# Fitting a Minibinder to a BadM/Rrf2 Family Regulator

The surface this binder covers is a helical face, where methionine and alanine lie among lysines, together with an adjoining strand and a loop that carries an arginine. It belongs to a BadM/Rrf2 family transcriptional regulator from Alphaproteobacteria.

Target sequence: MRLSQASDFALRILMATGQSDDPQTVDKLSKQLGLAKSHVMKIVAHLAKGGYLETTRGRGGGIRLAKAPATIRLGDVVRLIEPDLGVVACLKPEPTVCAFLPRCALKGAMAQASEAFLASLNTETLASILAGTQMALPVETEA

Starting minibinder, 74 residues: SLKKELRRFFRRLLEEDADEMFDDTFWPMIEEYRRAGGKNASEKIRREFENLLEAFLAQEEGGEEIIEKILSEV

Folding the sequences together gives this model.
Amino acid sequence: MRLSQASDFALRILMATGQSDDPQTVDKLSKQLGLAKSHVMKIVAHLAKGGYLETTRGRGGGIRLAKAPATIRLGDVVRLIEPDLGVVACLKPEPTVCAFLPRCALKGAMAQASEAFLASLNTETLASILAGTQMALPVETEA
Amino acid sequence: SLKKELRRFFRRLLEEDADEMFDDTFWPMIEEYRRAGGKNASEKIRREFENLLEAFLAQEEGGEEIIEKILSEV
């Protein structure tokens, strides 16, 4: 199973934004995470529409978390970004014709596995991940 | 047109993937705002749109002028 780049980028953007008390910008996130500005813009727009980020204008403005980190479950973020997780074609938002529909046991098994994956991610919040990272991992700043 | 002018701006700004980001994200965002009423939309909708434009463009060369143009024409 592989998450899309968009989910990876979304989680990294939330982590970077949640680690700082200062508002973020597209440029700062792009440089910090090594992501193209176009990708950052796309993901910020998506997360803002989903209620995970907010933006403010003016001096001291920028990109901030719209929710407390403790209320942000990782699986909910992945579900926002990945409508079908790309597990099998028949679970995609654009339904395909399959010779075994509508009574395909494989589709049911894969849907169940996808929900279990998201449920596992939902045992973590942005707060729990940030706390573990700050305490357990060395800072990867090379100045 | 506004769309053509904005596309040229983003091509200078982003170089790679500029057309994809513009067509898939930025221009649809403007169209959605226009459908919500544009400058006649609720204060909440207007404020959110302006804030997102600033987050994208305010620190870019020429970005504030582009923001003003969008807000005047949409």

Every structure here is a computed model, and every effect on binding is estimated from those models rather than measured. Each design mutates the incumbent, the best binder so far. Residues belong to the binder unless identified as the target's.

## The binder's first loop and its neighbors

What happens when we combine L14G, E20Q and E60P? The design ranks worse than the start. In the incumbent, L14 rests against the target's K37, S38 and M41, while E20 and E60 form salt bridges with target K42 and K37, respectively. The variant cannot be placed reliably, so its contacts are unknown. Lost packing, lost charge or altered loop flexibility could each contribute.

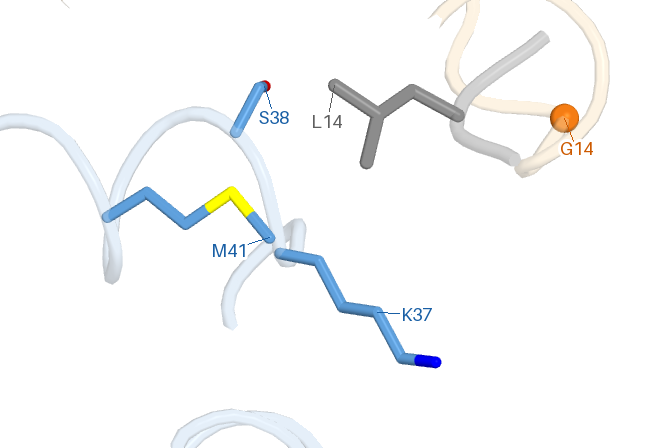
L14G overlaid on the earlier pose, with the old residue gray, the new one orange and target K37, S38 and M41 blue. Here and below, any dashes link polar atoms that lie close in one sampled model; the text goes by what most predictions agree on, which may be fewer bonds.

How about L14A with E54Y and F56M? Predicted binding is essentially unchanged, and the start remains the incumbent. A14 only grazes target S38. Y54 still lies against target R57 but cannot form the glutamate's salt bridge, and M56 keeps target M41 while letting go of A45. These thinner contacts do not explain why the ranking holds.

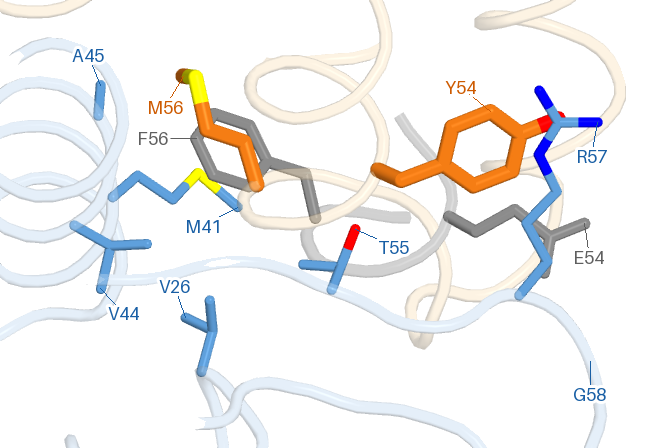
F56M and E54Y, with target M41, A45 and R57 among the surrounding residues.

What does L13I do, given that it merely moves a branch in the side chain? It is predicted to boost binding, and this design becomes the incumbent. L13, in helix 1, only brushes target M41, and I13 has no consistent target contact. The gains appear in the following loop, where E16 meets target A36 and makes a backbone hydrogen bond to target S38, and D17 hydrogen-bonds to target H39. Branching closer to the backbone may adjust how the helix presents that loop.

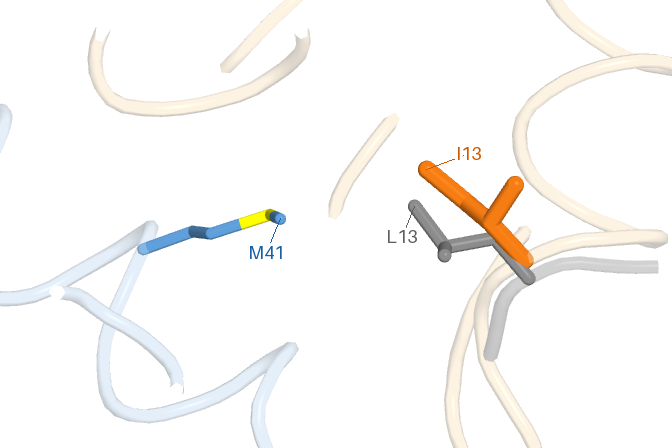
L13I beside the target's M41.

## Across from the target's helical face

With I13 in place, what should we expect from T25F? This mutation is predicted to diminish binding. The threonine in helix 2 touches target K42, and the phenylalanine reaches target A45 as well. Elsewhere, D17 gains a hydrogen bond to target S38 and E54 a salt bridge to target R57, but L14 leaves target S38 and E16 loses its contacts. The ring may fit here at the loop's expense.

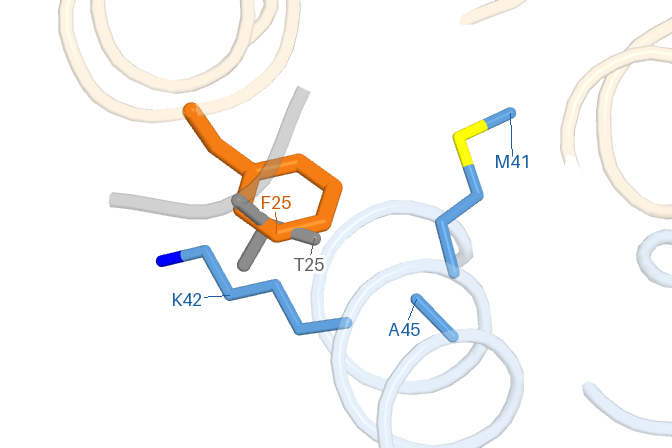
T25F with target M41, K42 and A45.

And if we shorten a side chain in helix 3 with L52A? The design ranks far worse. L52 makes a backbone hydrogen bond to target T55, whereas A52 just skims target A45 and A48. The binder shifts: A55 takes over the bond to target T55, while E16 and D17 lose their hold on target A36, S38 and H39. Alanine has the same backbone as leucine, so the missing bulk probably matters through how the helix sits.

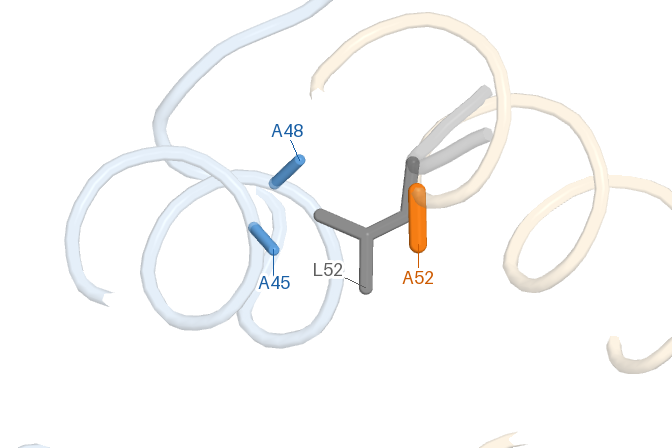
L52A near target A45 and A48, with the old binder superimposed on the new pose.

Where do L14W, E16L and A55H take us? Together they are expected to reduce affinity sharply. They replace the leucine lying on target K37, S38 and M41, the glutamate beside target A36, and the alanine against target T55. No trustworthy arrangement emerges for the variant. Crowding by the new rings is plausible, but we cannot single out a mutation.

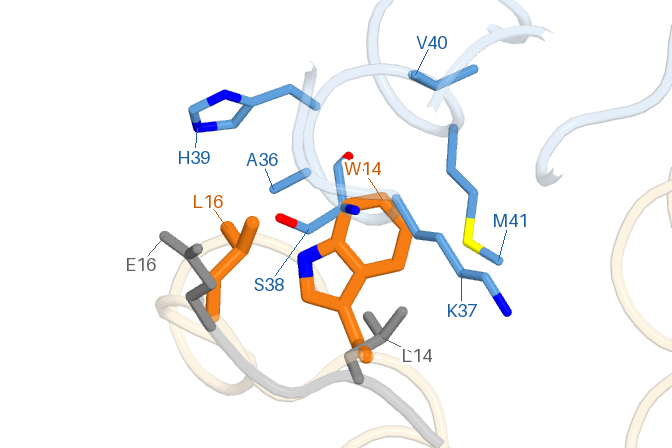
L14W and E16L overlaid on the earlier pose, alongside target A36 through M41.

## The target's strand and the positions around it

Does one extra methylene, N51Q, make a difference? Yes, it is predicted to impair binding. N51 nestles along target T55, T56 and R57, hydrogen-bonding to the T55 backbone and to R57. Q51 retains only the bond from its own backbone to target T55. The binder also moves, and the loop contacts of E16 and D17 disappear. Asparagine's shorter reach seems to put its amide where this strand can use it.

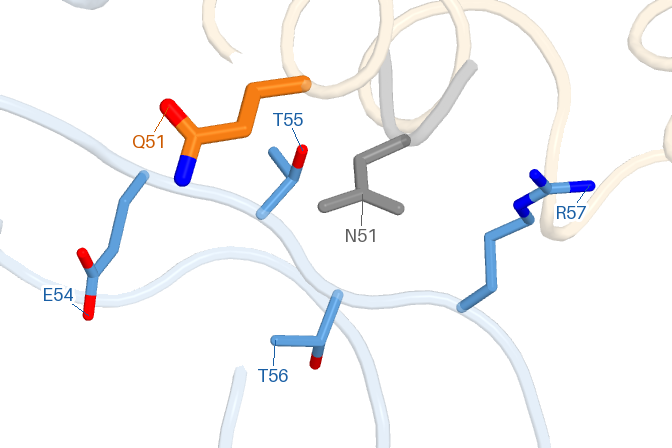
N51Q next to target E54, T55, T56 and R57.

What if T25F and L52A come together, joined by E54W? That combination ranks far below the incumbent. F25 adds target A45 to the contact with K42, but A52 loses the backbone bond to target T55 and finds no lasting partner. W54 leans on target R57, as the glutamate does, although it offers no complementary charge. E16 and D17 again lose their contacts, and the added aromatic surface apparently fails to compensate.

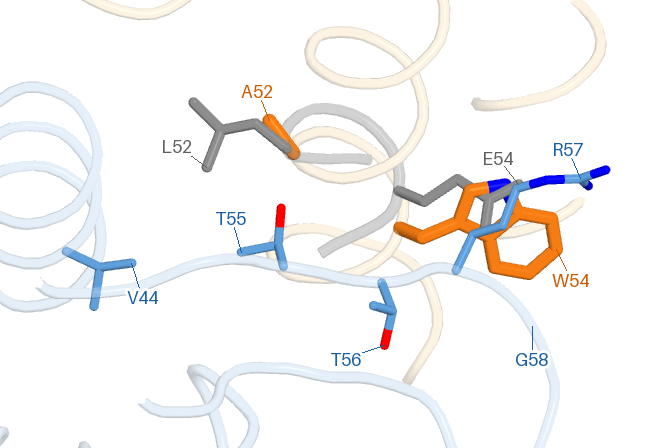
E54W and L52A, with target V44 and T55 through G58.

How does the binder respond to N51E, E54W and F56M? Affinity is expected to fall. Like glutamine, E51 keeps only the backbone bond to target T55. W54 stays against target R57, while position 56 trades the ring's contacts with target V26, M41 and V44 for methionine's contact with A45. The result fits a preference for asparagine at 51 in this pose, though the other mutations may share responsibility.

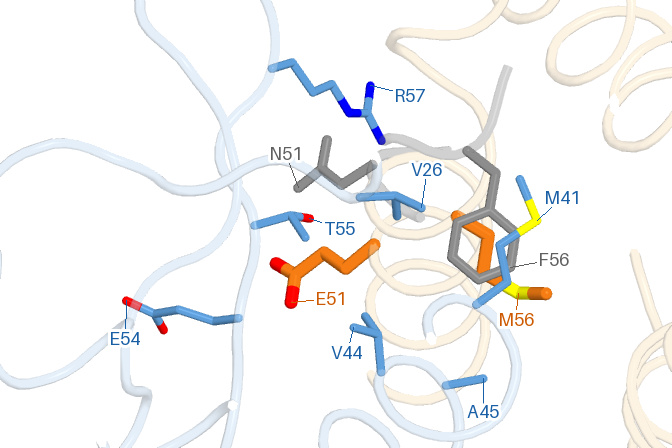
N51E and F56M amid target residues including V26, M41, A45, T55 and R57.

Over in helix 2, what follows from E32W? Predicted binding drops steeply. E32 forms a salt bridge with target K49, and the tryptophan makes no persistent contact in its place. N51 also loses its contacts with target T56 and R57. The charge pair may therefore help position the binder, with consequences as far away as the strand.

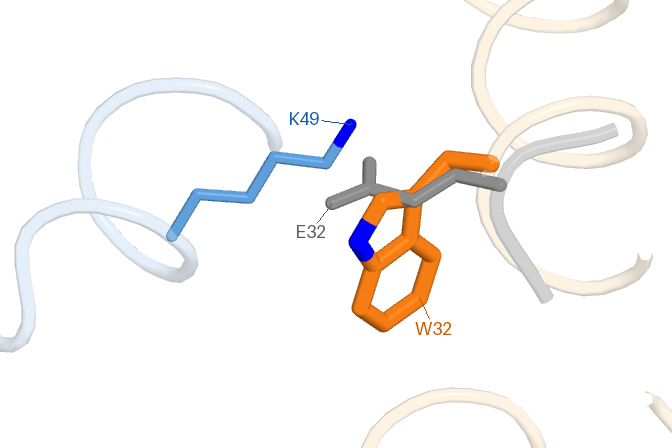
E32W and the target's K49.

What comes of enlarging the alanine beside the strand, with A55L? The design ranks worse. Where alanine touches target T55, leucine also reaches the hydrophobic target residues V26 and I63. Yet L52 loses its backbone bond to target T55, and F56 parts from target V44. The larger side chain may prop the helix away, gaining contacts at its neighbors' expense.

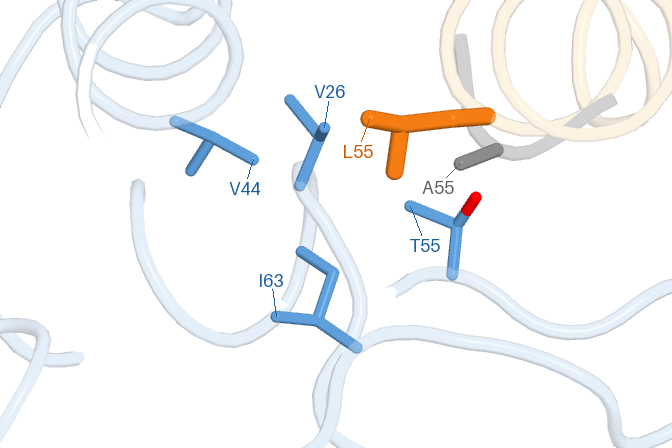
A55L among target V26, V44, T55 and I63.

How would you rank L14I, E16L and F56Y together? They are predicted to impair binding severely, so the L13I design remains the incumbent. In that design, L14 and E16 meet target A36, K37, S38 and M41, and F56 sits against target V26, M41 and V44. A tyrosine hydroxyl could be costly in so nonpolar a patch, but the variant's placement is too uncertain to separate that idea from the loop mutations.

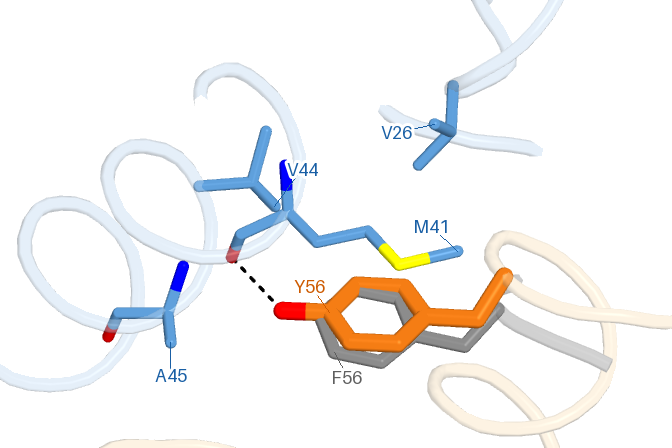
F56Y with target V26, M41, V44 and A45.

## The patch around target A45 and its polar rim

What do T25F, L52A and F56M do as a set? They are predicted to improve binding greatly, and all three join I13 in the new incumbent. The binder settles into a different pose. F25 extends beyond target K42 to A45 and H46, and A52 rests on target A45 instead of bonding to T55. M56 keeps target M41 and exchanges V26 and V44 for A45. The earlier contacts of E16 and D17 go, but D17 now hydrogen-bonds to target S38, and I13 touches target M41 and bonds through its backbone to target K37.

T25F and L52A each rank worse alone, and far worse together with E54W. A smaller residue at 52 and a flexible one at 56 may let the helices settle around the new ring, so the credit belongs to the combination.

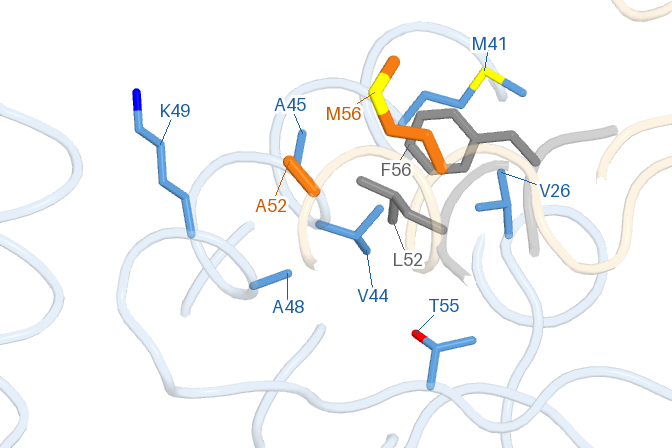
F56M and L52A, with target residues including M41, V44, A45 and A48.

From this incumbent, what is the effect of F25E, E60R and E68K? Expected affinity is greatly reduced. E25 forms a salt bridge with target K42 and a hydrogen bond with target H46, but gives up the ring's contact with target A45. R60 pairs with target D27, yet puts positive charge near target K37, the former partner of E60. K68 loses the salt bridge to target R57, and I13 loses its backbone bond. The new polar pairs seem a poor trade for that packing and charge matching.

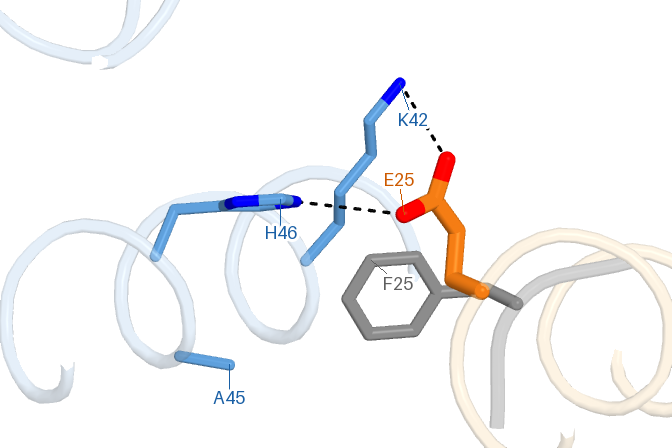
F25E facing target K42, A45 and H46.

What about D17L, A55Y and E60Y? This design ranks much worse. In the incumbent, D17 hydrogen-bonds to target S38, A55 tucks against target V44 while its backbone bonds to T55, and E60 pairs with target K37. The variant yields no dependable pose. Chemistry suggests that it sacrifices the side-chain hydrogen bond and the salt bridge, and that tyrosine crowds position 55.

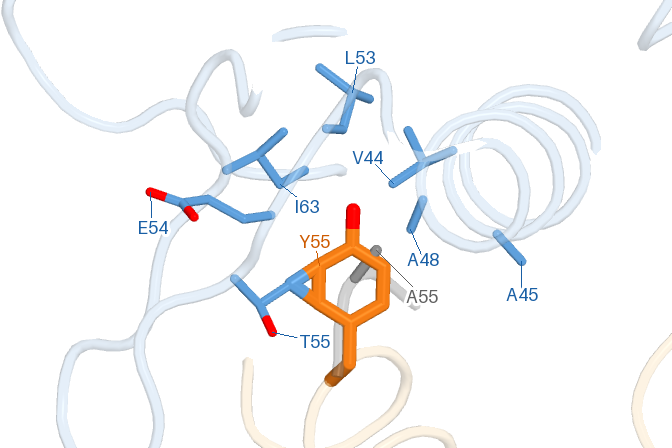
A55Y among target residues including V44, A48, T55 and I63.

Does adding a hydroxyl through A52S change the picture? The ranking stays about level, so the incumbent keeps its alanine. Serine preserves the contact with target A45 and adds a hydrogen bond to that residue's backbone. The bond may simply repay the cost of taking the hydroxyl out of water.

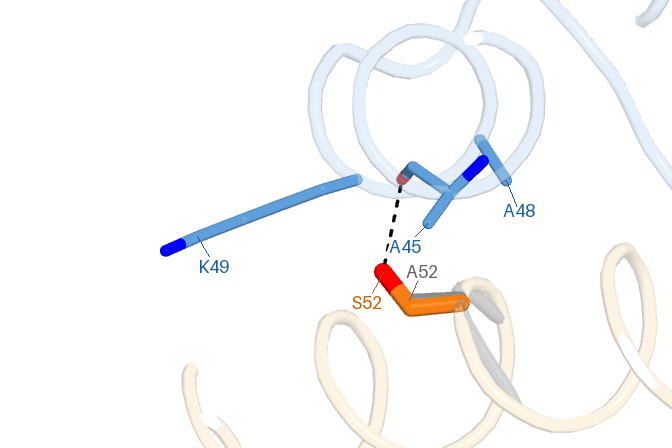
A52S beside target A45, A48 and K49.

## The interface as a whole

The best design carries L13I, T25F, L52A and F56M. It ranks far better than the start, and its interface is predicted with confidence.

Final sequence: SLKKELRRFFRRILEEDADEMFDDFFWPMIEEYRRAGGKNASEKIRREFENALEAMLAQEEGGEEIIEKILSEV

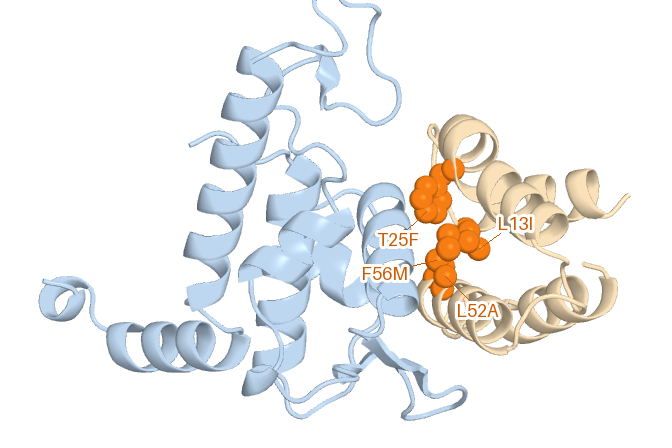
The final complex, with the target pale blue, the binder pale orange and side chains that differ from the start as orange spheres.

What, then, does this target want? The predictions favor nonpolar cover over target M41, K42 and A45, supplied by I13, L14, M21, F25, A52 and M56. The aromatic ring at 25, the small residue at 52 and the flexible methionine at 56 are favored as a set, with serine tolerated at 52. Position 55 does best as alanine, close to the target's strand.

Around that center, the models favor acidic side chains facing basic ones: E60 at target K37, and E54 and E68 at target R57. D17 hydrogen-bonds to target S38, and Q59 to the target backbone at T56 and G58. In the earlier pose, N51 and E32 are also worth preserving.

The predictions argue against bulk at 55, against mutation sets that strip or reverse the rim's negative charges, and against introducing F25 or A52 alone. They favor a new contact only when the rest of the interface can accommodate it.